User: How can a nanobody grip a site that mixes charged side chains with methionines, spread over helices, strands and loops? My target is a CopG family transcriptional regulator from Gammaproteobacteria.

Target: MRISKTFLAISLLVANMAVSAESKPIDIVVHRSPTCTCCGKWLEHLKENNFNVEDIVTNDVQSIKDKYGVTREMASCHTAIVDGYVVEGHVPANDIKTLLKAKPKVVGIAVPGMVNGSPGMEMGETKDPYKVMSFDRENHAKVFNSYEGTQ

Starting nanobody: QVQLVETGGGLVQAGGSLRLSCAASGNISYILSMGWYRQAPGKQRELVAAIFSRGFIIYADSVQGRFTISRDNAKNAVYLQMNSLTPEDTAVYFCNALIDPDDSSWFGMHYWGQGTQVTVSS

Predicted starting complex, target first:
């Protein structure tokens, strides 16, 4: 009886310590305007997926987009920087993790505009289809990942 | 309000051609991209082709070399020339546009047409 209780307590301690020691949050800096109300839900999506979010509210997100080479065609309501990559708009957290693992030679990834059904934009039961796009320094874009709609 | 109107769908025999048109109307300041998606019975809606405001073009692998996207900026229109059609091209084709509806100029909103049926018979 006492041995079984001690073994169970040790197992719980080891499991908790292993999880804490092996999981570092990914640092990300998000630039958004004061009027970007949808961004808050996207920030929560990141926090739920092991990101450490620095939220910078500014009236001049455009100069951040210009600095990091975000074209108007790729642009969305907010611009984030992670490990030197641009993450533009409501990009799913898993695509950011795939980007950081692969380390491709691109400027970053984007969900252009605002898409119903992207992370932080879940409105009702319907979801529009969308693509996560990668783009490079020569302004070439290609599909990085695809998400189906529910129409 | 922005509206997209598709035309040019219909029934065609395998090996034939169709040309789809989509015109954007309403409160439009700047079109950032226009393109086509399709949805076949029992399948996901997939990208077919897109053209961006600076002129670069994307095609799905399945249509590369058979389909050509083009635009008329004066008419706010996009076209899809579909050649060498096969029964696998049978789908509802939807126009999509990324449009900045005002002078904000920092990002666009997505708009969709109602879709036009393309049926390719054997």
């Amino acid at each position: 009886m006492r041995i079984s209780k001690t073994f169970l307590a040790i197992s719980l301690l080891v499991a908790n310590m292993a999880v804490s020691a092996e999981s570092k949050p990914i640092d990300i800096v998000v630039h958004r305007s004061p009027t970007c109300t949808c961004c808050g839900k996207w920030l929560e999506h990141l926090k739920e997926n092991n990101f450490n979010v620095e939220d910078i509210v500014t009236n001049d997100v455009q100069s951040i987009k210009d600095k990091y080479g975000v074209t108007r065609e790729m642009a969305s309501c907010h611009t984030a920087i992670v490990d030197g990559y641009v993450v533009e708009g409501h990009v799913p957290a898993n695509d950011i993790k795939t980007l950081l693992k692969a380390k491709p030679k691109v400027v970053g990834i984007a969900v252009p505009g605002m898409v119903n059904g992207s992370p932080g934009m879940e409105m009702g039961e319907t979801k529009d289809p969308y693509k996560v796009m990668s783009f490079d320094r020569e302004n070439h874009a290609k599909v990085f990942n695809s998400y189906e709609g529910t129409q | 309000q922005v509206q997209l109107v598709e035309t040019g769908g219909g029934l065609v025999q395998a090996g034939g051609s169709l040309r789809l048109s989509c015109a954007a109307s309403g409160n439009i300041s700047y079109i950032l991209s226009m393109g086509w998606y399709r949805q076949a019975p029992g399948k996901q809606r997939e990208l077919v082709a897109a053209i961006f405001s600076r002129g670069f073009i994307i095609y799905a692998d399945s249509v590369q070399g058979r389909f050509t996207i083009s635009r008329d900026n004066a008419k706010n229109a996009v076209y899809l020339q579909m050649n060498s059609l096969t029964p696998e091209d049978t789908a509802v084709y939807f126009c999509n546009a990324l449009i900045d509806p005002d002078d904000s100029s920092w990002f666009g909103m997505h708009y969709w047409g109602q879709g036009t049926q393309v049926t390719v018979s054997s």

Advisor: It has to cover greasy surface while finding partners for the polar groups it buries. At the start, the binder's CDR2 lies over target Glu73 and Met74, while CDR3 reaches target Arg72, Cys77 and Met114. Numbering is sequential along each chain, with no antibody scheme. All structures and binding effects here come from computation, not measurement.

User: With L32Y, is binding tightened or loosened?

Advisor: Loosened, by the look of the prediction. In CDR1, Leu32 rests against target Arg72. Tyrosine adds a hydrogen bond to it and touches target Glu73, but binder Tyr30 leaves Arg72 and binder Arg54 loses its salt bridge to Glu73. The larger ring may unsettle its neighbours.

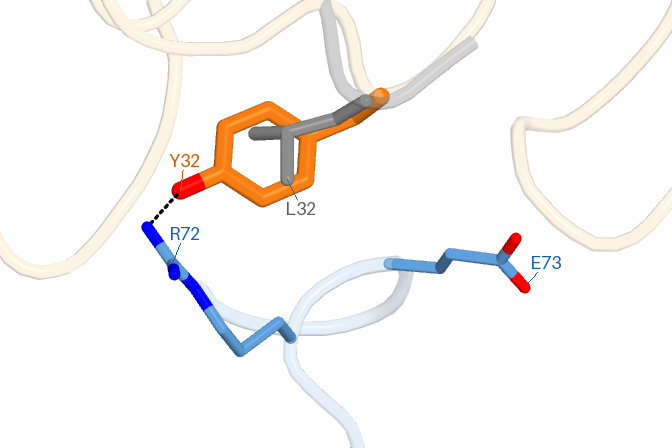
L32Y beside target Arg72 and Glu73, with the old side chain gray, the new one orange and target residues blue. Only one of the repeated predictions is pictured each time, with dashes for its possible hydrogen bonds; the text goes by what most predictions agree on, which may be fewer bonds.

User: Could F52G/F56V cost the binder some of its grip?

Advisor: Yes, the predicted grip loosens greatly. In CDR2, Phe52 covers target Glu73 and Met74, and Phe56 meets target Ala141. The candidate cannot be placed reliably, so lost aromatic surface is only a plausible cause.

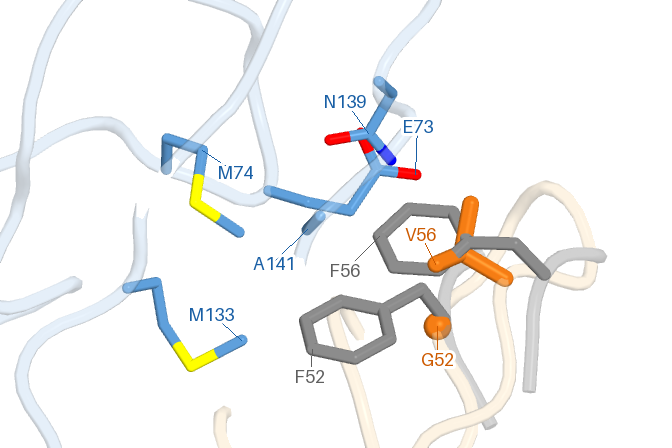
F52G/F56V near target Glu73, Met74, Met133 and Ala141.

User: Any binding benefit from F52Q/F56W/D100S/S105R?

Advisor: None. It's a large predicted liability. Besides changing both CDR2 rings, it removes binder Asp100's salt bridge to target Arg72 and replaces Ser105, which has a backbone hydrogen bond to that arginine. No dependable arrangement emerges, and the blame cannot be divided.

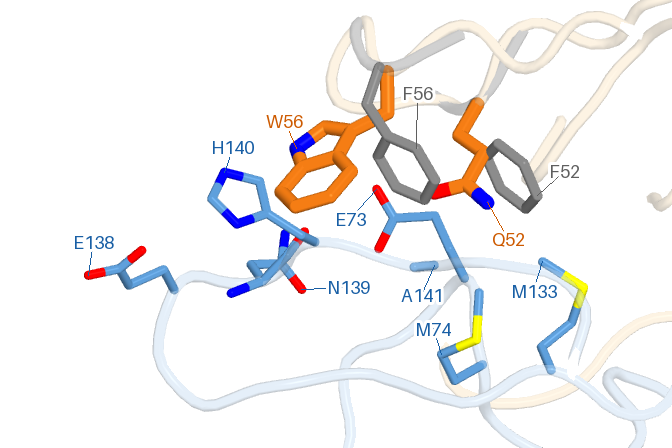
F52Q/F56W, laid onto the earlier design's pose, near target Glu73, Met74, Asn139 and Ala141.

User: How's binding affected by S53N?

Advisor: Negatively, in the model. Binder Ser53 hydrogen-bonds to target Glu73, whereas asparagine leans against it and bonds through backbone. The short hydroxyl probably suits that carboxylate better.

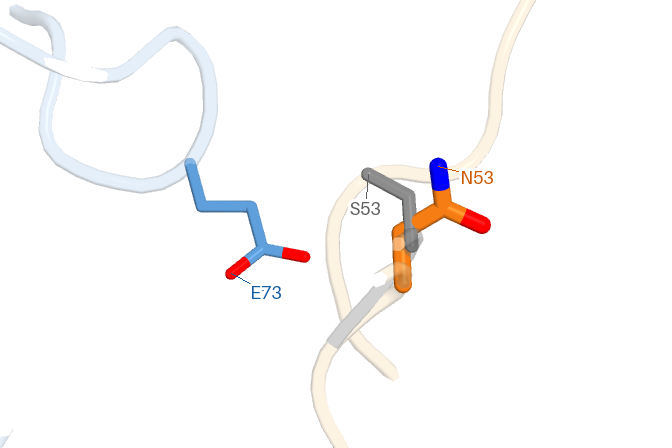
S53N beside target Glu73.

User: Does F56W/I58V/W106L/F107Y bind more tightly than the working design, still the starting sequence?

Advisor: Yes, it's predicted to bind more tightly, and it becomes the working design. Where Phe56 meets only target Ala141, Trp56 also reaches Met74, Asn139 and His140, and hydrogen-bonds to the Asn139 backbone, as an indole can and a phenyl cannot. Ile58 grazes target Met133 and Ala141, while Val58 settles against Val143.

In CDR3, Leu106 trades tryptophan's contact with target Cys77 for Gln62 and Lys65. Tyr107 keeps phenylalanine's contacts with target Ala75, Ser76, Cys77 and Met114, adding Gly113. No single mutation can take the credit.

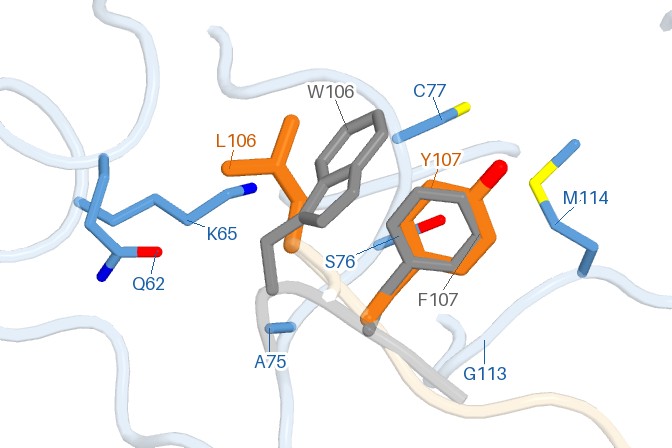
W106L/F107Y among target Gln62, Lys65, Cys77, Gly113 and Met114.

User: Should Y107I be considered a downgrade from the working design?

Advisor: Yes, a steep predicted downgrade. Isoleucine keeps the tyrosine's other partners but loses target Cys77. Phenylalanine and tyrosine both reach it, suggesting that a ring spans these loops better than a short branched chain.

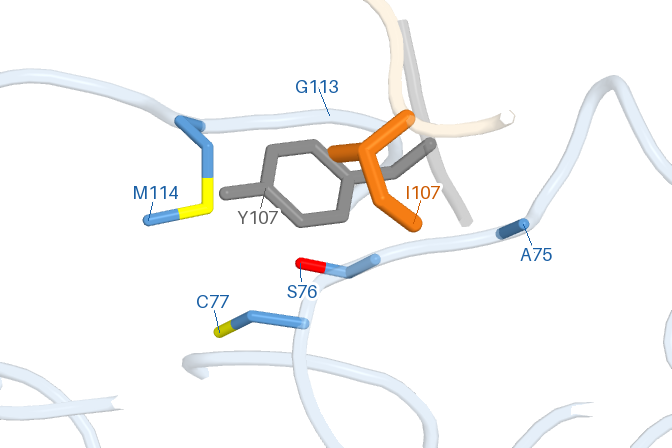
Y107I among target Ala75, Ser76, Cys77, Gly113 and Met114.

User: Does R54A tighten binding or loosen it?

Advisor: It loosens it sharply, by the model's account. Binder Arg54 lies along target Thr71, forms a salt bridge with Glu73 and hydrogen-bonds to Asn139. Alanine offers only a backbone bond to Glu73, and binder Trp56, Val58 and Leu106 also shed contacts. The arginine seems to help seat the binder.

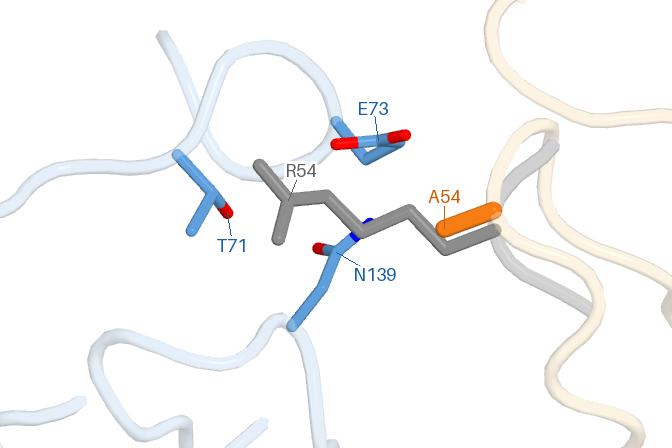
R54A near target Thr71, Glu73 and Asn139.

User: Could R54N/H110K weaken the binder's hold?

Advisor: Yes, the computed hold is much weaker. Asn54 touches target Glu73 and makes a backbone bond, but lacks arginine's charge and its reach to Asn139. In CDR3, His110's hydrogen bond to the target Pro112 backbone gives way to a lysine contact with Val115. Either loss could matter.

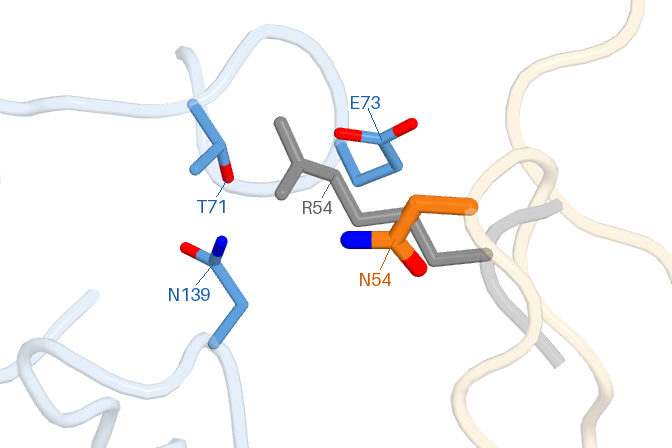
R54N near target Thr71, Glu73 and Asn139.

User: Is there any benefit from F52R/L98Q?

Advisor: None, it's modelled as a serious liability. Binder Phe52 now sits among target Glu73, Met74, Lys131 and Met133, and binder Leu98 touches target Pro112. Polar replacements may suit these partly greasy surroundings poorly, though the candidate's placement is too uncertain to show new contacts.

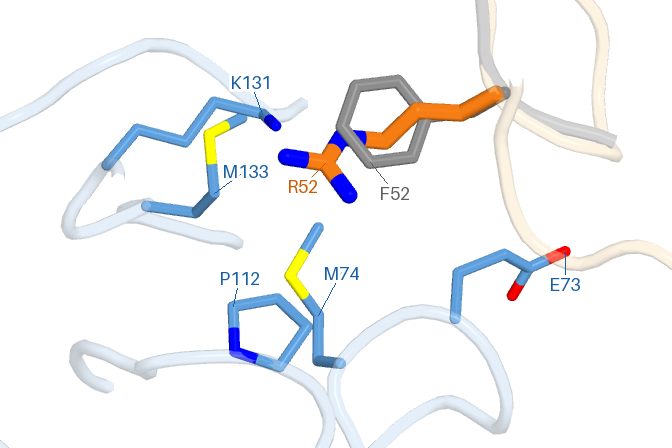
F52R, laid onto the earlier design's pose, near target Glu73, Met74, Lys131 and Met133.

User: What does V58Y do to binding?

Advisor: It's expected to hurt badly. Either side chain touches target Val143, but with tyrosine, binder Arg54 loses target Thr71 and binder Trp56 loses target Met74. The extra bulk may displace CDR2.

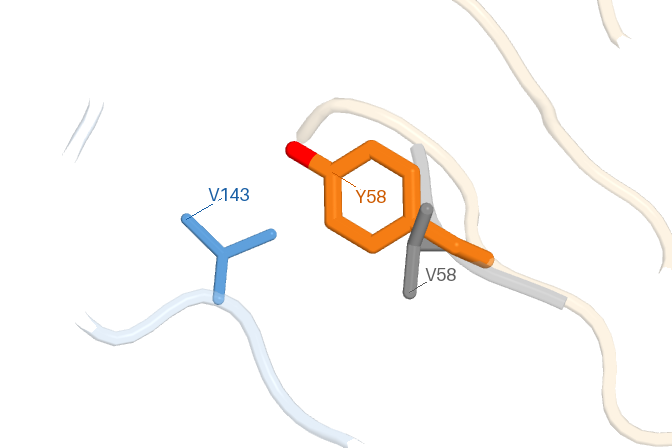
V58Y beside target Val143.

User: Does the F52Y candidate bind more tightly than the working design?

Advisor: Yes, more tightly in the prediction, so it carries forward. Tyr52 keeps target Glu73, Met74 and Met133 while leaving Lys131, and binder Trp56 gains contact with Glu73. The hydroxyl shows no new hydrogen bond, so the contacts explain little of the gain.

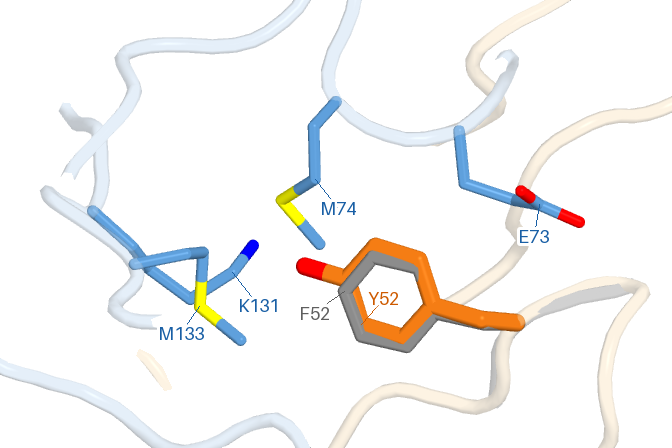
F52Y among target Glu73, Met74, Lys131 and Met133.

User: Would Y30R/P101D count as a downgrade?

Advisor: No, a predicted upgrade, and both mutations join the working design. Arg30 touches target Arg72 as Tyr30 does, despite bringing like charges together. Binder position 101 has no lasting target contact either way. Binder Ser105 and Leu106 gain backbone hydrogen bonds to Arg72, although Asp103 loses its salt bridge there. Replacing proline might let CDR3 rearrange, but neither mutation is tested alone.

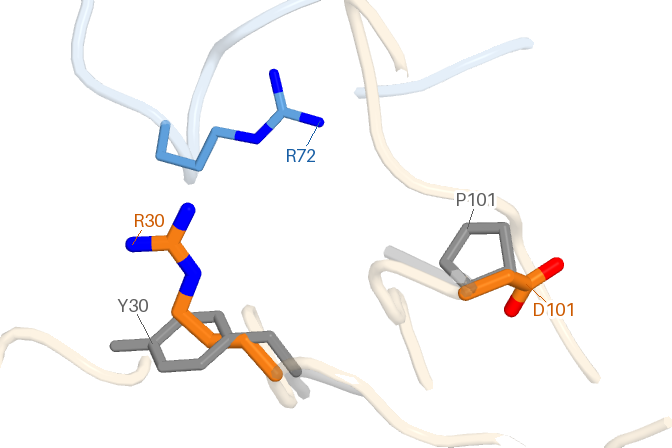
Y30R/P101D shown with target Arg72.

User: With A50N/G108A, is binding tighter or looser?

Advisor: Far looser, going by the prediction. Binder Ala50 skims target Lys131, while asparagine finds no stable partner. Binder position 108 only brushes target Arg72, Gly113 and Met114 before and after, and binder Arg30 slips off Arg72. These small changes don't explain so large a drop.

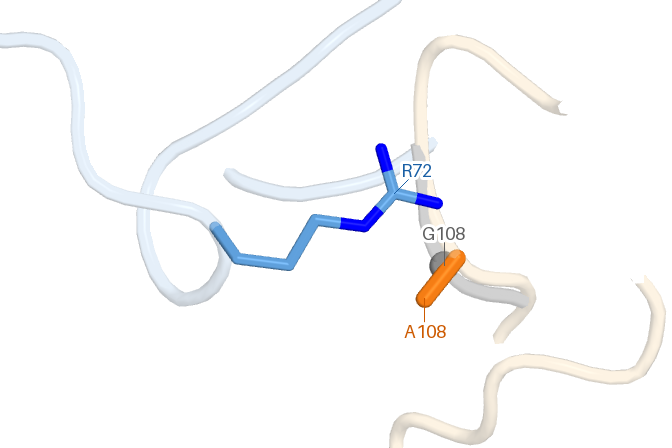
G108A near target Arg72.

User: Could Y52S/W56L cost some grip?

Advisor: Yes, the modelled grip slackens severely. Ser52 hydrogen-bonds to target Glu73 but gives up Met133. Leu56 keeps only target Ala141, losing tryptophan's broad coverage and its bonds to Asn139. Binder Arg54 also loses its Asn139 bond. A new polar link apparently cannot replace the rings.

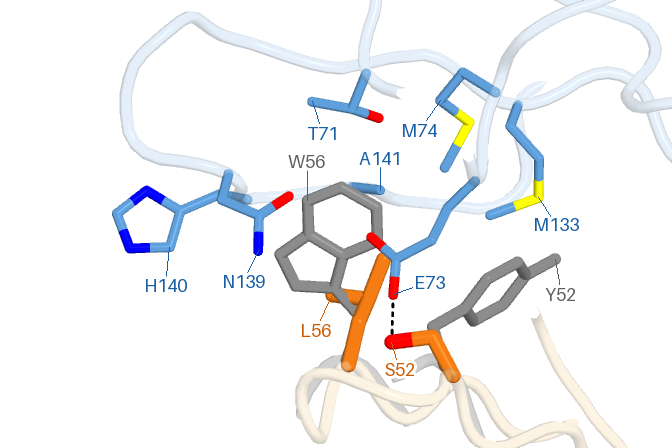
Y52S/W56L near target Glu73, Met133, Asn139 and Ala141.

User: Any gain in binding from D100Y?

Advisor: None. It's a major computed liability. Tyrosine touches target Arg72 but cannot reproduce Asp100's salt bridge, and the backbone bonds from binder Ser105 and Leu106 to Arg72 disappear. The carboxylate probably holds that arginine where CDR3 can engage it.

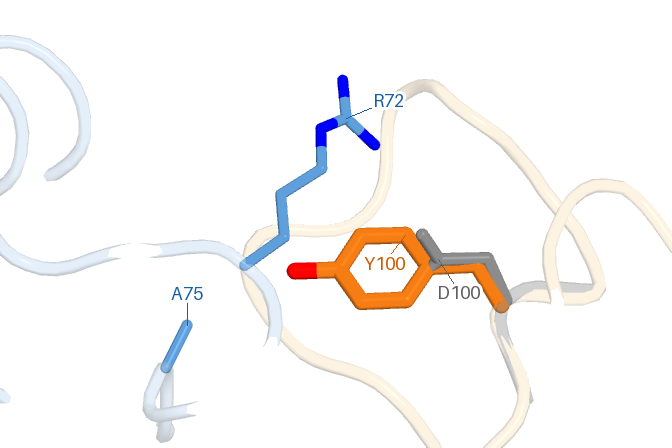
D100Y near target Arg72 and Ala75.

User: Which design comes out best overall?

Advisor: The one carrying Y30R/F52Y/F56W/I58V/P101D/W106L/F107Y. It is predicted to be far better than the start, with a confidently modelled interface.

Its sequence: QVQLVETGGGLVQAGGSLRLSCAASGNISRILSMGWYRQAPGKQRELVAAIYSRGWIVYADSVQGRFTISRDNAKNAVYLQMNSLTPEDTAVYFCNALIDDDDSSLYGMHYWGQGTQVTVSS

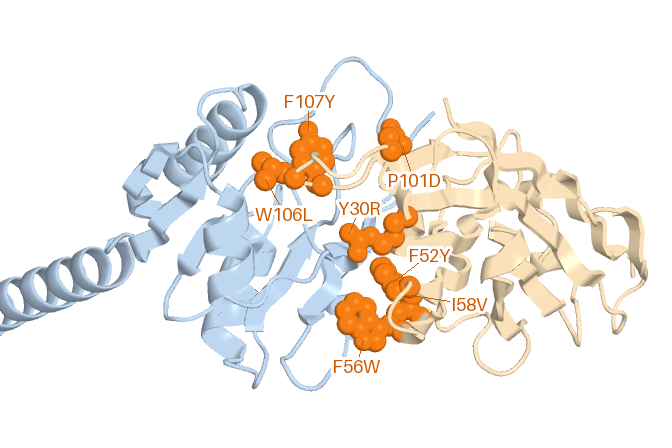
The whole final complex, with the target pale blue, the binder pale orange and side chains that differ from the start as orange spheres.

User: What does this target want from a binder?

Advisor: The predictions favor a binder built around target Arg72 and Glu73. In CDR2, they favor Tyr52 and Trp56 for aromatic coverage, Ser53 and Arg54 for polar contacts to Glu73, and compact Val58 against target Val143. Arg54 and Trp56 also bond to target Asn139. In CDR3, they favor acidic Asp100 facing target Arg72 and a ring at 107 spanning target Cys77 and Met114.

They disfavor tyrosine at binder positions 32, 58 and 100, asparagine at 53, shortening Arg54, and isoleucine at 107. Every candidate without a ring at 52 also fares badly, though each carries other mutations. Above all, they discourage adding a contact at the expense of the existing network around Arg72 and Glu73.